# Mutating a nanobody against a methyltransferase

The target is a class I SAM-dependent methyltransferase from Gammaproteobacteria: PYNLLDVGSASGLTLECFANIGIDAWGIENNRHVHAQTPKKWLHRNLLGDVTKLPFEDQSFDVIYDTCLCYVPEDLIDAAIKELYRVTRI

The starting nanobody, numbered sequentially along its chain: QVQLQESGGGLVQPGGSLRLSCAASGLIDSIEDMGWFRQAPGKEREFVAMIDIDDGDTDYADSVKGRFTISRDNGKNTVYLQMDSLKPEDTAVYYCAAEYYYYDDDGLLYGTVSWGQGTQVTVSS

Computed backbone of the complex, before any changes:
């Protein structure tokens, strides 16, 4: 169990900020070129992947910080919402 | 899909040196970065060093800069960590890490990290 998932995490620069205040966070980014800029120290926590099929177990996160859901194509938004619900601890 | 095997750990006096090795197998052509993390008893796993397999670019934790050197072989499937000027606070299990990309059954692209089993380094006065 982790505190937070940053969906659309880009290069994961926020992970350092979260860690500095004691928040156990992961990031996920689907753009390979943006993700490739992830600092090497954060490659184990800033993953490349897709919000429609998240590489996390059910109920892994207390909080979802999402900046990309409004850009998900209409035909995929149901899958994305189901995945966000699945990985959130409720 | 990527298996990692560490070697080279051991017991050493302060100021001594050790060289760790990590050999990768499996999807080695998909590896982008390889390196090392470490975990001391009762602490979280922390970053030590990492090298970009293609261009050789390196990064180090501040606590090891100038003392540790990461390198790779020409085949790009083995990385080394030369540890010099070792201190008691370097005592930890050292884990090899490899960041690699793969496609799942649905054709979605993922990037993740594989870990080795760890090798113990003990620096005792």
């Amino acid at each position: 169990p982790y505190n937070l998932l940053d969906v659309g995490s880009a290069s994961g620069l926020t992970l350092e900020c979260f860690a500095n205040i004691g928040i156990d966070a992961w990031g996920i980014e689907n753009n390979r070129h943006v993700h490739a800029q992830t600092p090497k120290k954060w490659l184990h926590r800033n993953l490349l992947g897709d919000v429609t099929k998240l590489p996390f177990e059910d109920q892994s996160f207390d909080v979802i910080y999402d900046t990309c859901l409004c850009y998900v194509p209409e035909d995929l938004i149901d899958a994305a919402i189901k995945e966000l619900y699945r990985v959130t601890r409720i | 899909q990527v298996q990692l095997q560490e070697s080279g750990g051991g017991l050493v006096q302060p100021g001594g040196s050790l060289r760790l090795s990590c050999a990768a197998s499996g999807l080695i052509d998909s590896i982008e970065d390889m390196g090392w993390f470490r975990q001391a008893p009762g602490k979280e796993r922390e970053f030590v060093a990492m090298i970009d397999i293609d261009d050789g670019d390196t990064d180090y934790a501040d606590s090891v800069k100038g003392r540790f050197t990461i390198s790779r072989d020409n085949g790009k499937n083995t990385v080394y960590l030369q540890m010099d000027s070792l201190k008691p606070e370097d005592t930890a299990v050292y884990y090899c890490a490899a960041e690699y990309y793969y496609y799942d059954d649905d054709g979605l692209l993922y990037g993740t990290v594989s870990w080795g089993q760890g090798t113990q380094v003990t620096v005792s006065s």

Nothing here is measured: all structures and outcomes are computed predictions.

1. Is Gly111→Asp expected to increase the binder's affinity for the target? No, a large decrease is expected. In the starting design, our first baseline, this CDR3 glycine makes a backbone-to-backbone hydrogen bond with target Leu48. With aspartate, the binder cannot be placed reliably. Backbones this close probably leave a charged side chain little room and little water.

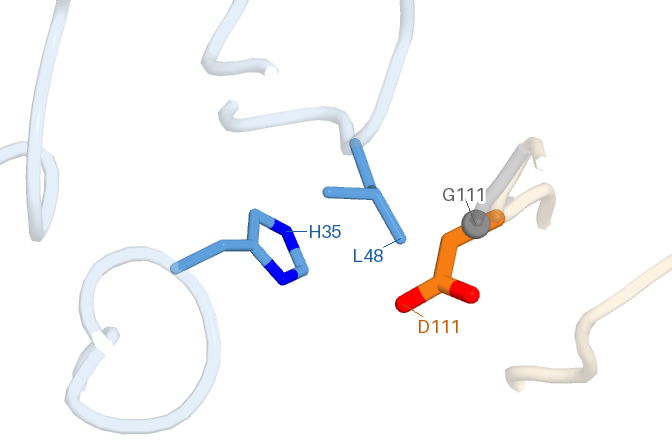
Gly111→Asp beside target His35 and Leu48, with the old residue gray, the new one orange and the target's residues blue. The close-ups each come from a single predicted structure, whose polar contacts are dashed; the text follows the consensus of the predictions, so the two can differ.

2. Is Tyr110→Gly a predicted upgrade over the baseline for binding? No, it is a steep downgrade. This CDR3 tyrosine rests against target Gly49 and Pro55 and hydrogen-bonds to the backbone of target Lys53. Without it, no convincing complex emerges. Glycine removes the ring and hydroxyl and loosens the chain, any of which could matter.

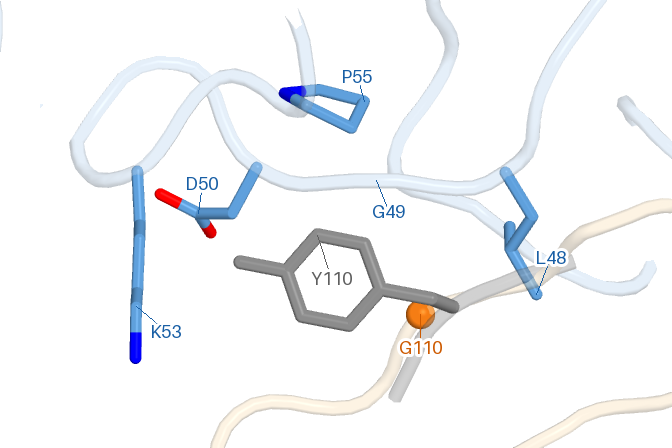
Tyr110→Gly near target Gly49, Lys53 and Pro55.

3. Could you tell me whether Glu32→Gln/Val113→Gly loses or gains affinity? It is predicted to lose a great deal. In the baseline, CDR1 Glu32 forms a salt bridge with target Arg32, and CDR3 Val113 lies against target His44. The variant gives up both a charge and a hydrophobic side chain, and its position becomes uncertain. This step cannot tell us which loss matters more.

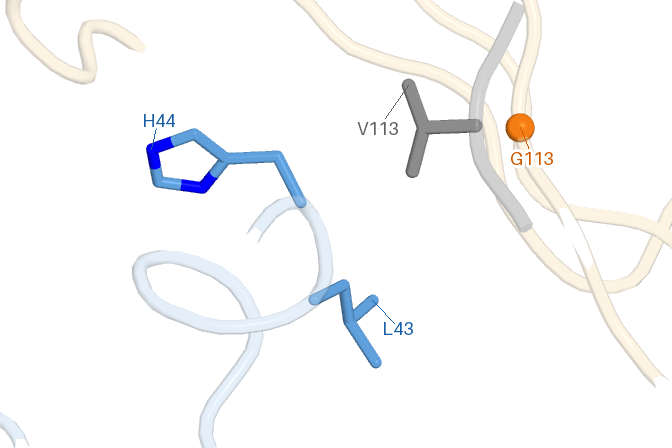
Val113→Gly near target Leu43 and His44, with the variant overlaid on the earlier design's pose.

4. Up, down or flat: where does Gly111→Ser take predicted binding? Up, and it becomes the baseline. Serine keeps the backbone bond to target Leu48, adds another hydrogen bond to that residue's backbone, and nestles against it. A small hydroxyl side chain seems to suit a tight space lined by peptide groups. Elsewhere, binder Leu109 gains contact with target Arg32, which loses its salt bridge to binder Glu32.

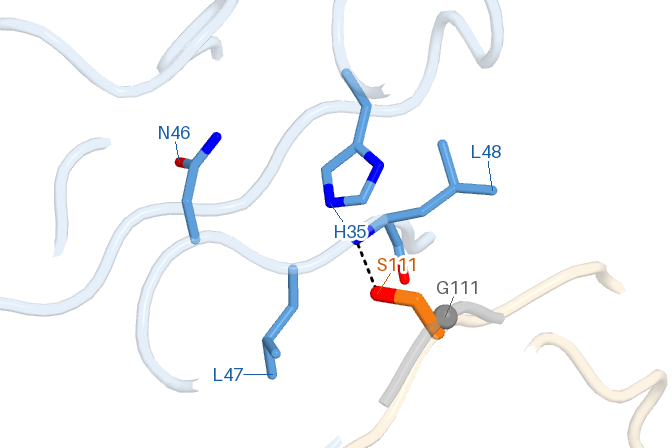
Gly111→Ser with target His35, Asn46, Leu47 and Leu48.

5. Does Glu99→His/Leu108→Ile outperform the baseline at binding? No, they are predicted to perform alike, so neither CDR3 mutation is kept. Histidine lies against target Leu43 as glutamate does, suggesting that this contact needs no negative charge. Isoleucine, branching closer to the backbone than leucine, still touches target Lys53 but no longer target Asp50.

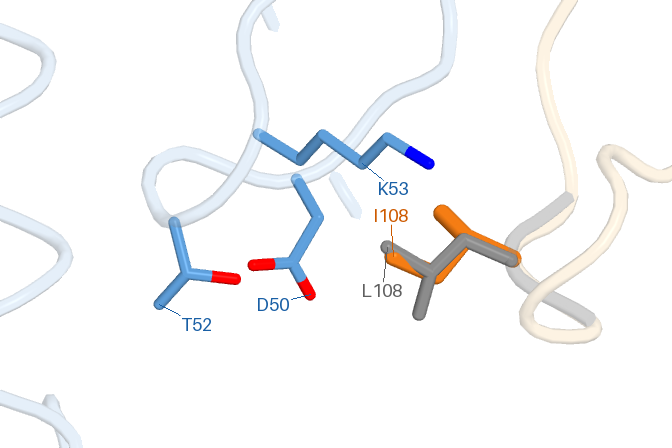
Leu108→Ile with target Asp50, Thr52 and Lys53.

6. Should we expect Asp52→Asn/Ser111→Gly to increase affinity? No, a decrease is expected. Position 52, in CDR2, only grazes target Lys40 with either side chain. Glycine keeps the backbone pairing with target Leu48 but gives up serine's extra bond and packing. That is the likelier cause, since step 4 isolates the reverse mutation. Contacts gained elsewhere, including salt bridges from binder Glu32 and Asp57 to target Arg32 and Lys40 respectively, do not make up the difference.

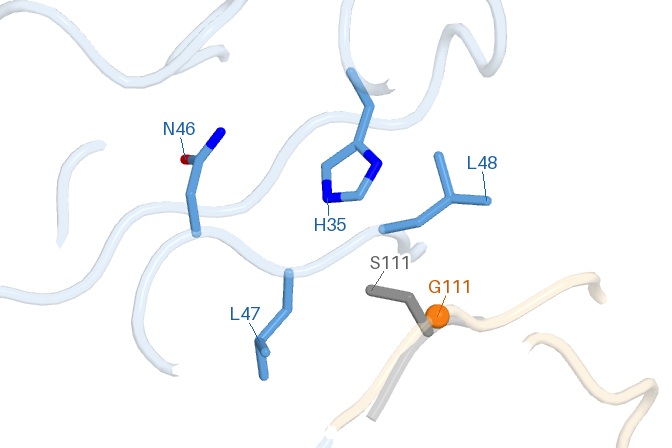
Ser111→Gly with target His35, Asn46, Leu47 and Leu48.

7. Is Asp57→Ser/Ser111→Tyr an upgrade for modelled binding? No, it is a severe downgrade. CDR2 Asp57 only skims target Lys40 in the baseline, whereas Ser111 is closely engaged with target Leu48. The variant has no dependable binding position. A bulky ring plausibly pries the paired backbones apart, although the lost negative charge may contribute.

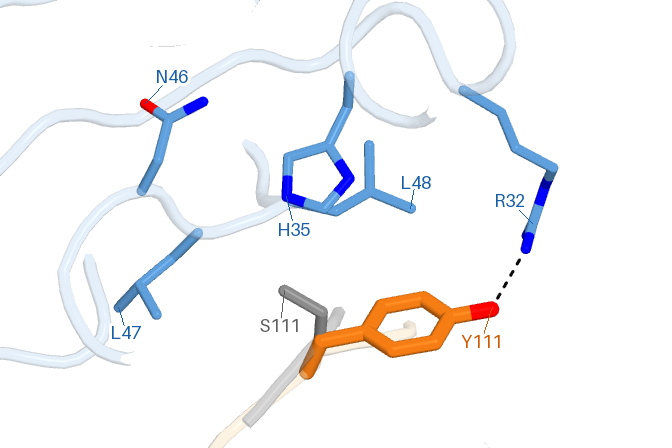
Ser111→Tyr with target Arg32, His35 and Leu48.

8. Would you say Glu99→Asp/Asp105→Glu loses or gains affinity? Neither, by prediction, and the baseline stays. The shorter Asp99 still reaches target Leu43. Also in CDR3, Asp105 has no steady partner, while the longer glutamate forms a salt bridge with target Lys53; binder Asp57 gains one with target Lys40. Surface salt bridges often add little, because water already accommodates both charges, and that may be so here.

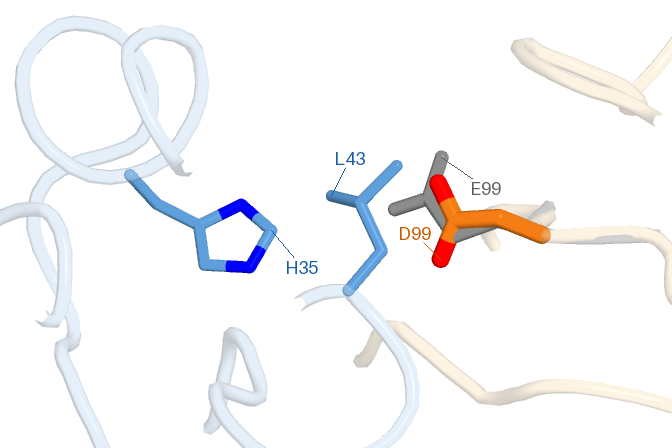
Glu99→Asp with target His35 and Leu43.

9. Does Asp33→Glu/Tyr110→Trp send computed binding up, down or nowhere? Down. In CDR1, glutamate preserves the salt bridge to target Lys40 and the contact with target Leu43, and adds packing against that lysine, which also pairs with binder Asp57. Tryptophan extends its contacts to target Asp50 and Lys53 but lacks tyrosine's hydrogen bond to the Lys53 backbone. Broader contact may be a poor trade for that bond, though neither mutation is tested alone.

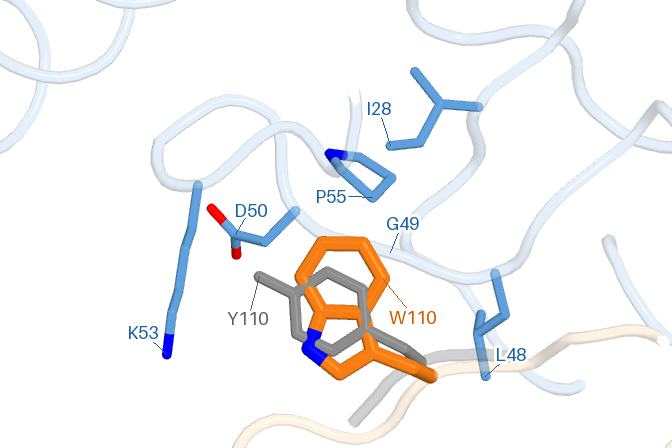
Tyr110→Trp with target Gly49, Asp50, Lys53 and Pro55.

10. Does Ser111→Ala outperform the baseline at binding? No, it is predicted to underperform by a wide margin. Alanine retains the backbone pairing and the packing with target Leu48, but without a hydroxyl it loses the extra hydrogen bond. This suggests that serine's value lies in that bond, and that merely filling the space is not enough.

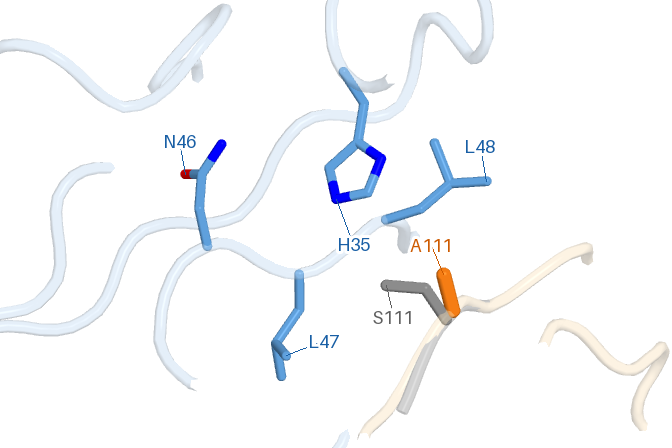
Ser111→Ala with target His35, Asn46, Leu47 and Leu48.

11. Is Met50→Glu/Ser111→His expected to raise affinity? No, a sharp fall is expected. In the baseline, CDR2 Met50 lies against target Lys40 while Ser111 bonds to target Leu48. Glutamate might seem a natural partner for lysine, but no trustworthy complex is obtained in which to check. Histidine may be too large for position 111, and losing methionine's nonpolar contact could also hurt.

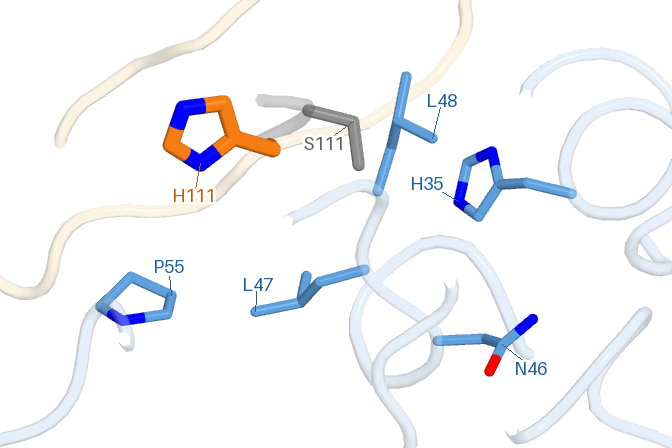
Ser111→His with target His35, Leu48 and Pro55.

12. Is Asp59→Ser/Tyr101→Trp an upgrade for binding? No, the prediction is a major downgrade. The baseline sets CDR2 Asp59 against target Lys40, and CDR3 Tyr101 against target Arg32 and Leu48. The variant's placement is unresolved. Removing an acid beside a lysine and enlarging a well-fitted ring are both plausible causes, and we cannot separate them.

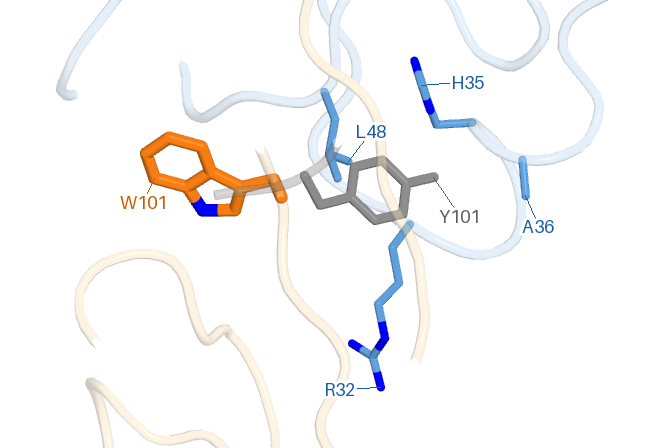
Tyr101→Trp with target Arg32, His35, Ala36 and Leu48.

13. Can you tell me whether Leu109→Trp loses or gains affinity? It is predicted to lose heavily. This CDR3 leucine fits against target Arg32 and Leu48, and with tryptophan the binder finds no clear seat. Both side chains are hydrophobic, so size and shape are the likely problem: a broad, rigid ring may not go where leucine does.

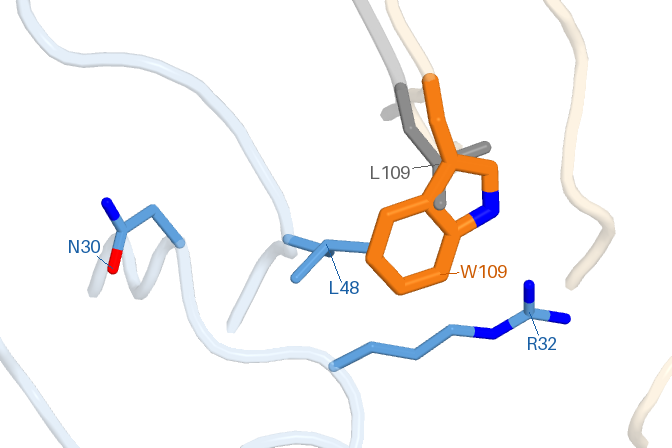
Leu109→Trp near target Asn30, Arg32 and Leu48, with the variant overlaid on the earlier design's pose.

14. Up, down or flat: what does Glu99→His/Asp106→Arg do to predicted binding? Up, and both mutations join Ser111 in the baseline. His99 maintains contact with target Leu43. At CDR3 position 106, a salt bridge to target Lys53 gives way to packing against it and a hydrogen bond to target Thr52, presumably helped by arginine's reach. Binder Tyr110 gains contact with target Asp50, while target Lys53 loses its bridge to binder Asp104 and its contact with binder Leu108. The level result with His99 in step 5 points toward arginine, but only the pair can be credited.

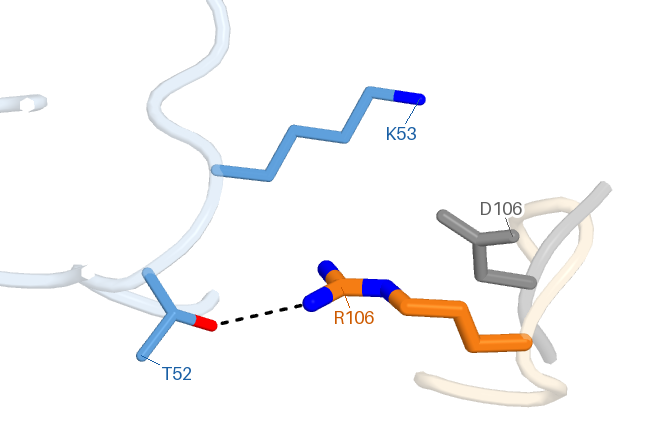
Asp106→Arg with target Thr52 and Lys53.

15. Does Asp59→Phe outperform this baseline at binding? No, it falls far short in the prediction. Phenylalanine still lies against target Lys40, and binder Asp33 even adds packing there, so the contacts alone do not explain the drop. Perhaps the lysine's surroundings favor a small acid over a large nonpolar ring.

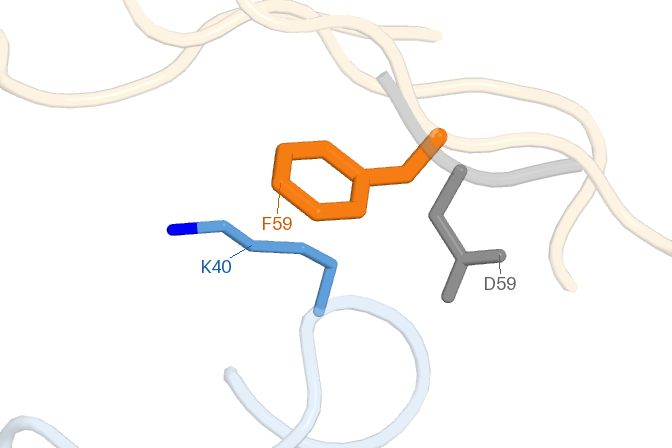
Asp59→Phe with target Lys40.

16. Is Asp52→Gly/Leu108→Ser expected to increase affinity? No, little change is expected, and the baseline stands. Binder position 52 remains at the fringe of target Lys40, while serine replaces leucine's packing against target Asp50 with a hydrogen bond. Binder Arg106 gains a salt bridge to that aspartate, and binder Tyr101 packs against and bonds to target His35. Both mutated positions appear tolerant, unless their effects cancel.

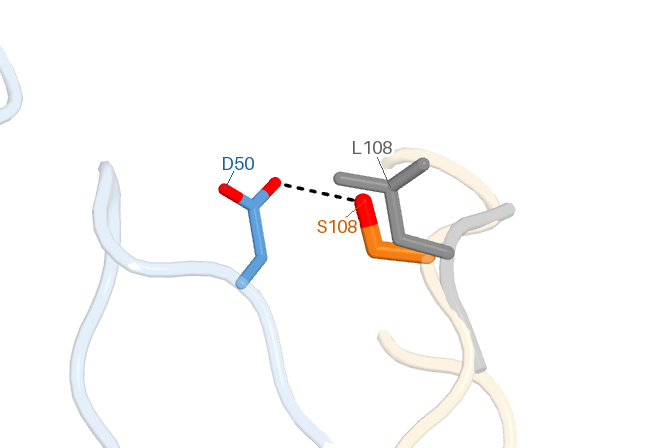
Leu108→Ser with target Asp50.

17. Is Leu108→Tyr/Ser111→Pro an upgrade for computed binding? No, it is a drastic downgrade. The baseline residues contact target Asp50 and Leu48 respectively, but the variant yields no credible arrangement. Proline has neither a backbone NH nor a hydroxyl, and it constrains the chain, so it probably disrupts pairing with the target strand. Tyrosine's bulk may add to the damage.

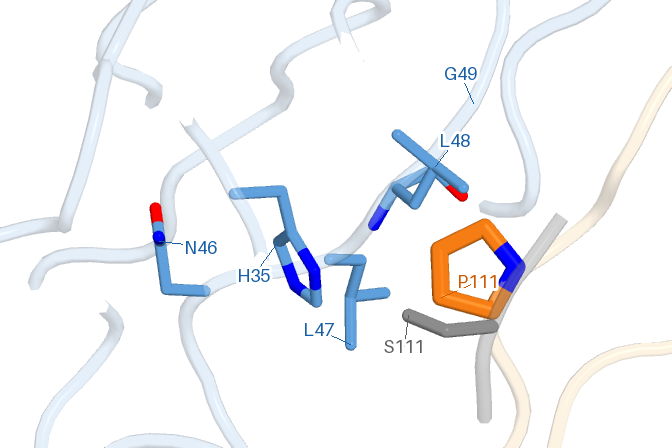
Ser111→Pro near target Leu47, Leu48 and Gly49, with the variant overlaid on the earlier design's pose.

18. Would you tell me whether Asp59→Arg/Arg106→Ala loses or gains affinity? A large loss is predicted, with no well-defined complex. Arginine at 59 would put a positive charge where aspartate meets target Lys40, and alanine at 106 cannot make arginine's side-chain contacts with target Thr52 and Lys53. Repulsion, lost contacts or both could be responsible.

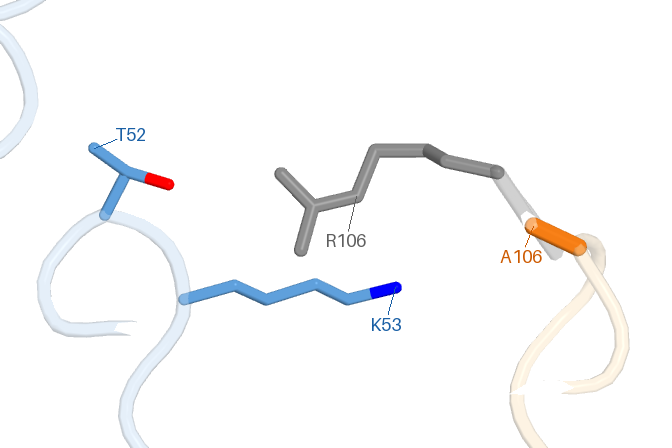
Arg106→Ala with target Thr52 and Lys53.

19. Up, down or flat: how does Thr58→Ile/Tyr110→Ser affect modelled binding? Down. CDR2 position 58 hardly reaches target Lys40 either way. Serine at 110 merely brushes target Leu48 and Gly49, giving up tyrosine's packing across the target loop and its bond to the Lys53 backbone. That loss is the likelier cause, in line with step 2, and new contacts between binder Tyr101 and target His35 do not compensate.

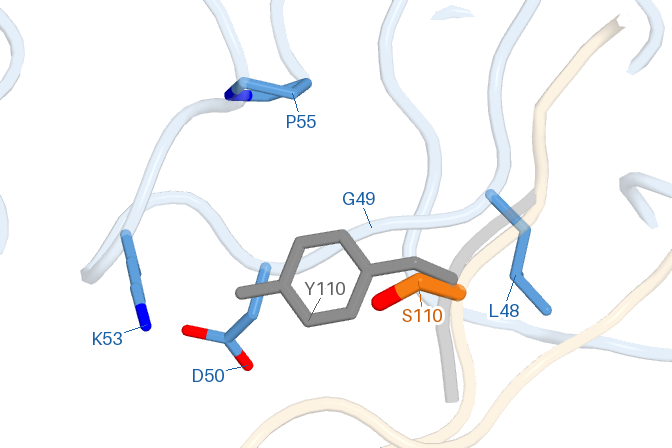
Tyr110→Ser with target Leu48, Gly49, Asp50, Lys53 and Pro55.

The best design carries Glu99→His/Asp106→Arg/Gly111→Ser, has a confidently modelled interface, and is predicted to bind far better than the start: QVQLQESGGGLVQPGGSLRLSCAASGLIDSIEDMGWFRQAPGKEREFVAMIDIDDGDTDYADSVKGRFTISRDNGKNTVYLQMDSLKPEDTAVYYCAAHYYYYDDRGLLYSTVSWGQGTQVTVSS

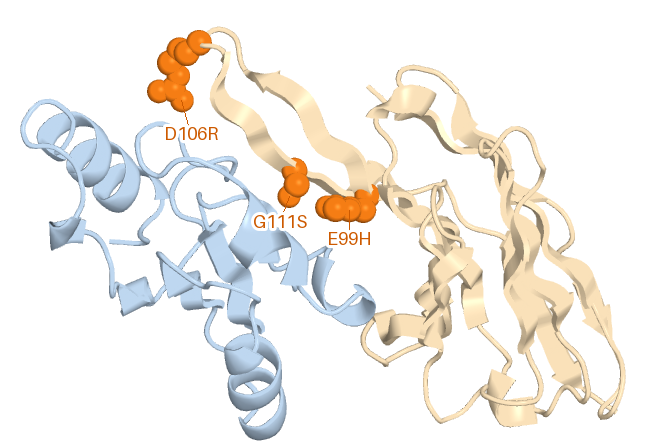
The whole final complex, with the target pale blue, the binder pale orange and the side chains that differ from the start as orange spheres.

So what does this target want? The predictions favor a CDR3 that pairs with the target strand at Leu48 and covers the loop after it. The clearest preference is serine at binder position 111, small and able to add a hydrogen bond. Glycine does less well, alanine does much worse, and every variant with something larger fares badly. Beside it, the predictions favor a moderately sized hydrophobe, leucine, at 109, and tyrosine's ring and hydroxyl at 110. Arg106, reaching target Thr52, is favored in company with His99.

Around target Lys40, the favored design keeps binder Asp33, Phe47, Met50 and Asp59, a mix of acids and nonpolar packing, while binder Phe37, Val113 and Trp115 surround target His44. Of these, only Asp59 is tested alone. Binder positions 52, 99 and 108 seem more forgiving. The predictions argue against tryptophan at 109, phenylalanine at 59, stripping the ring from 110, or adding salt bridges in the hope that more contacts must mean tighter binding.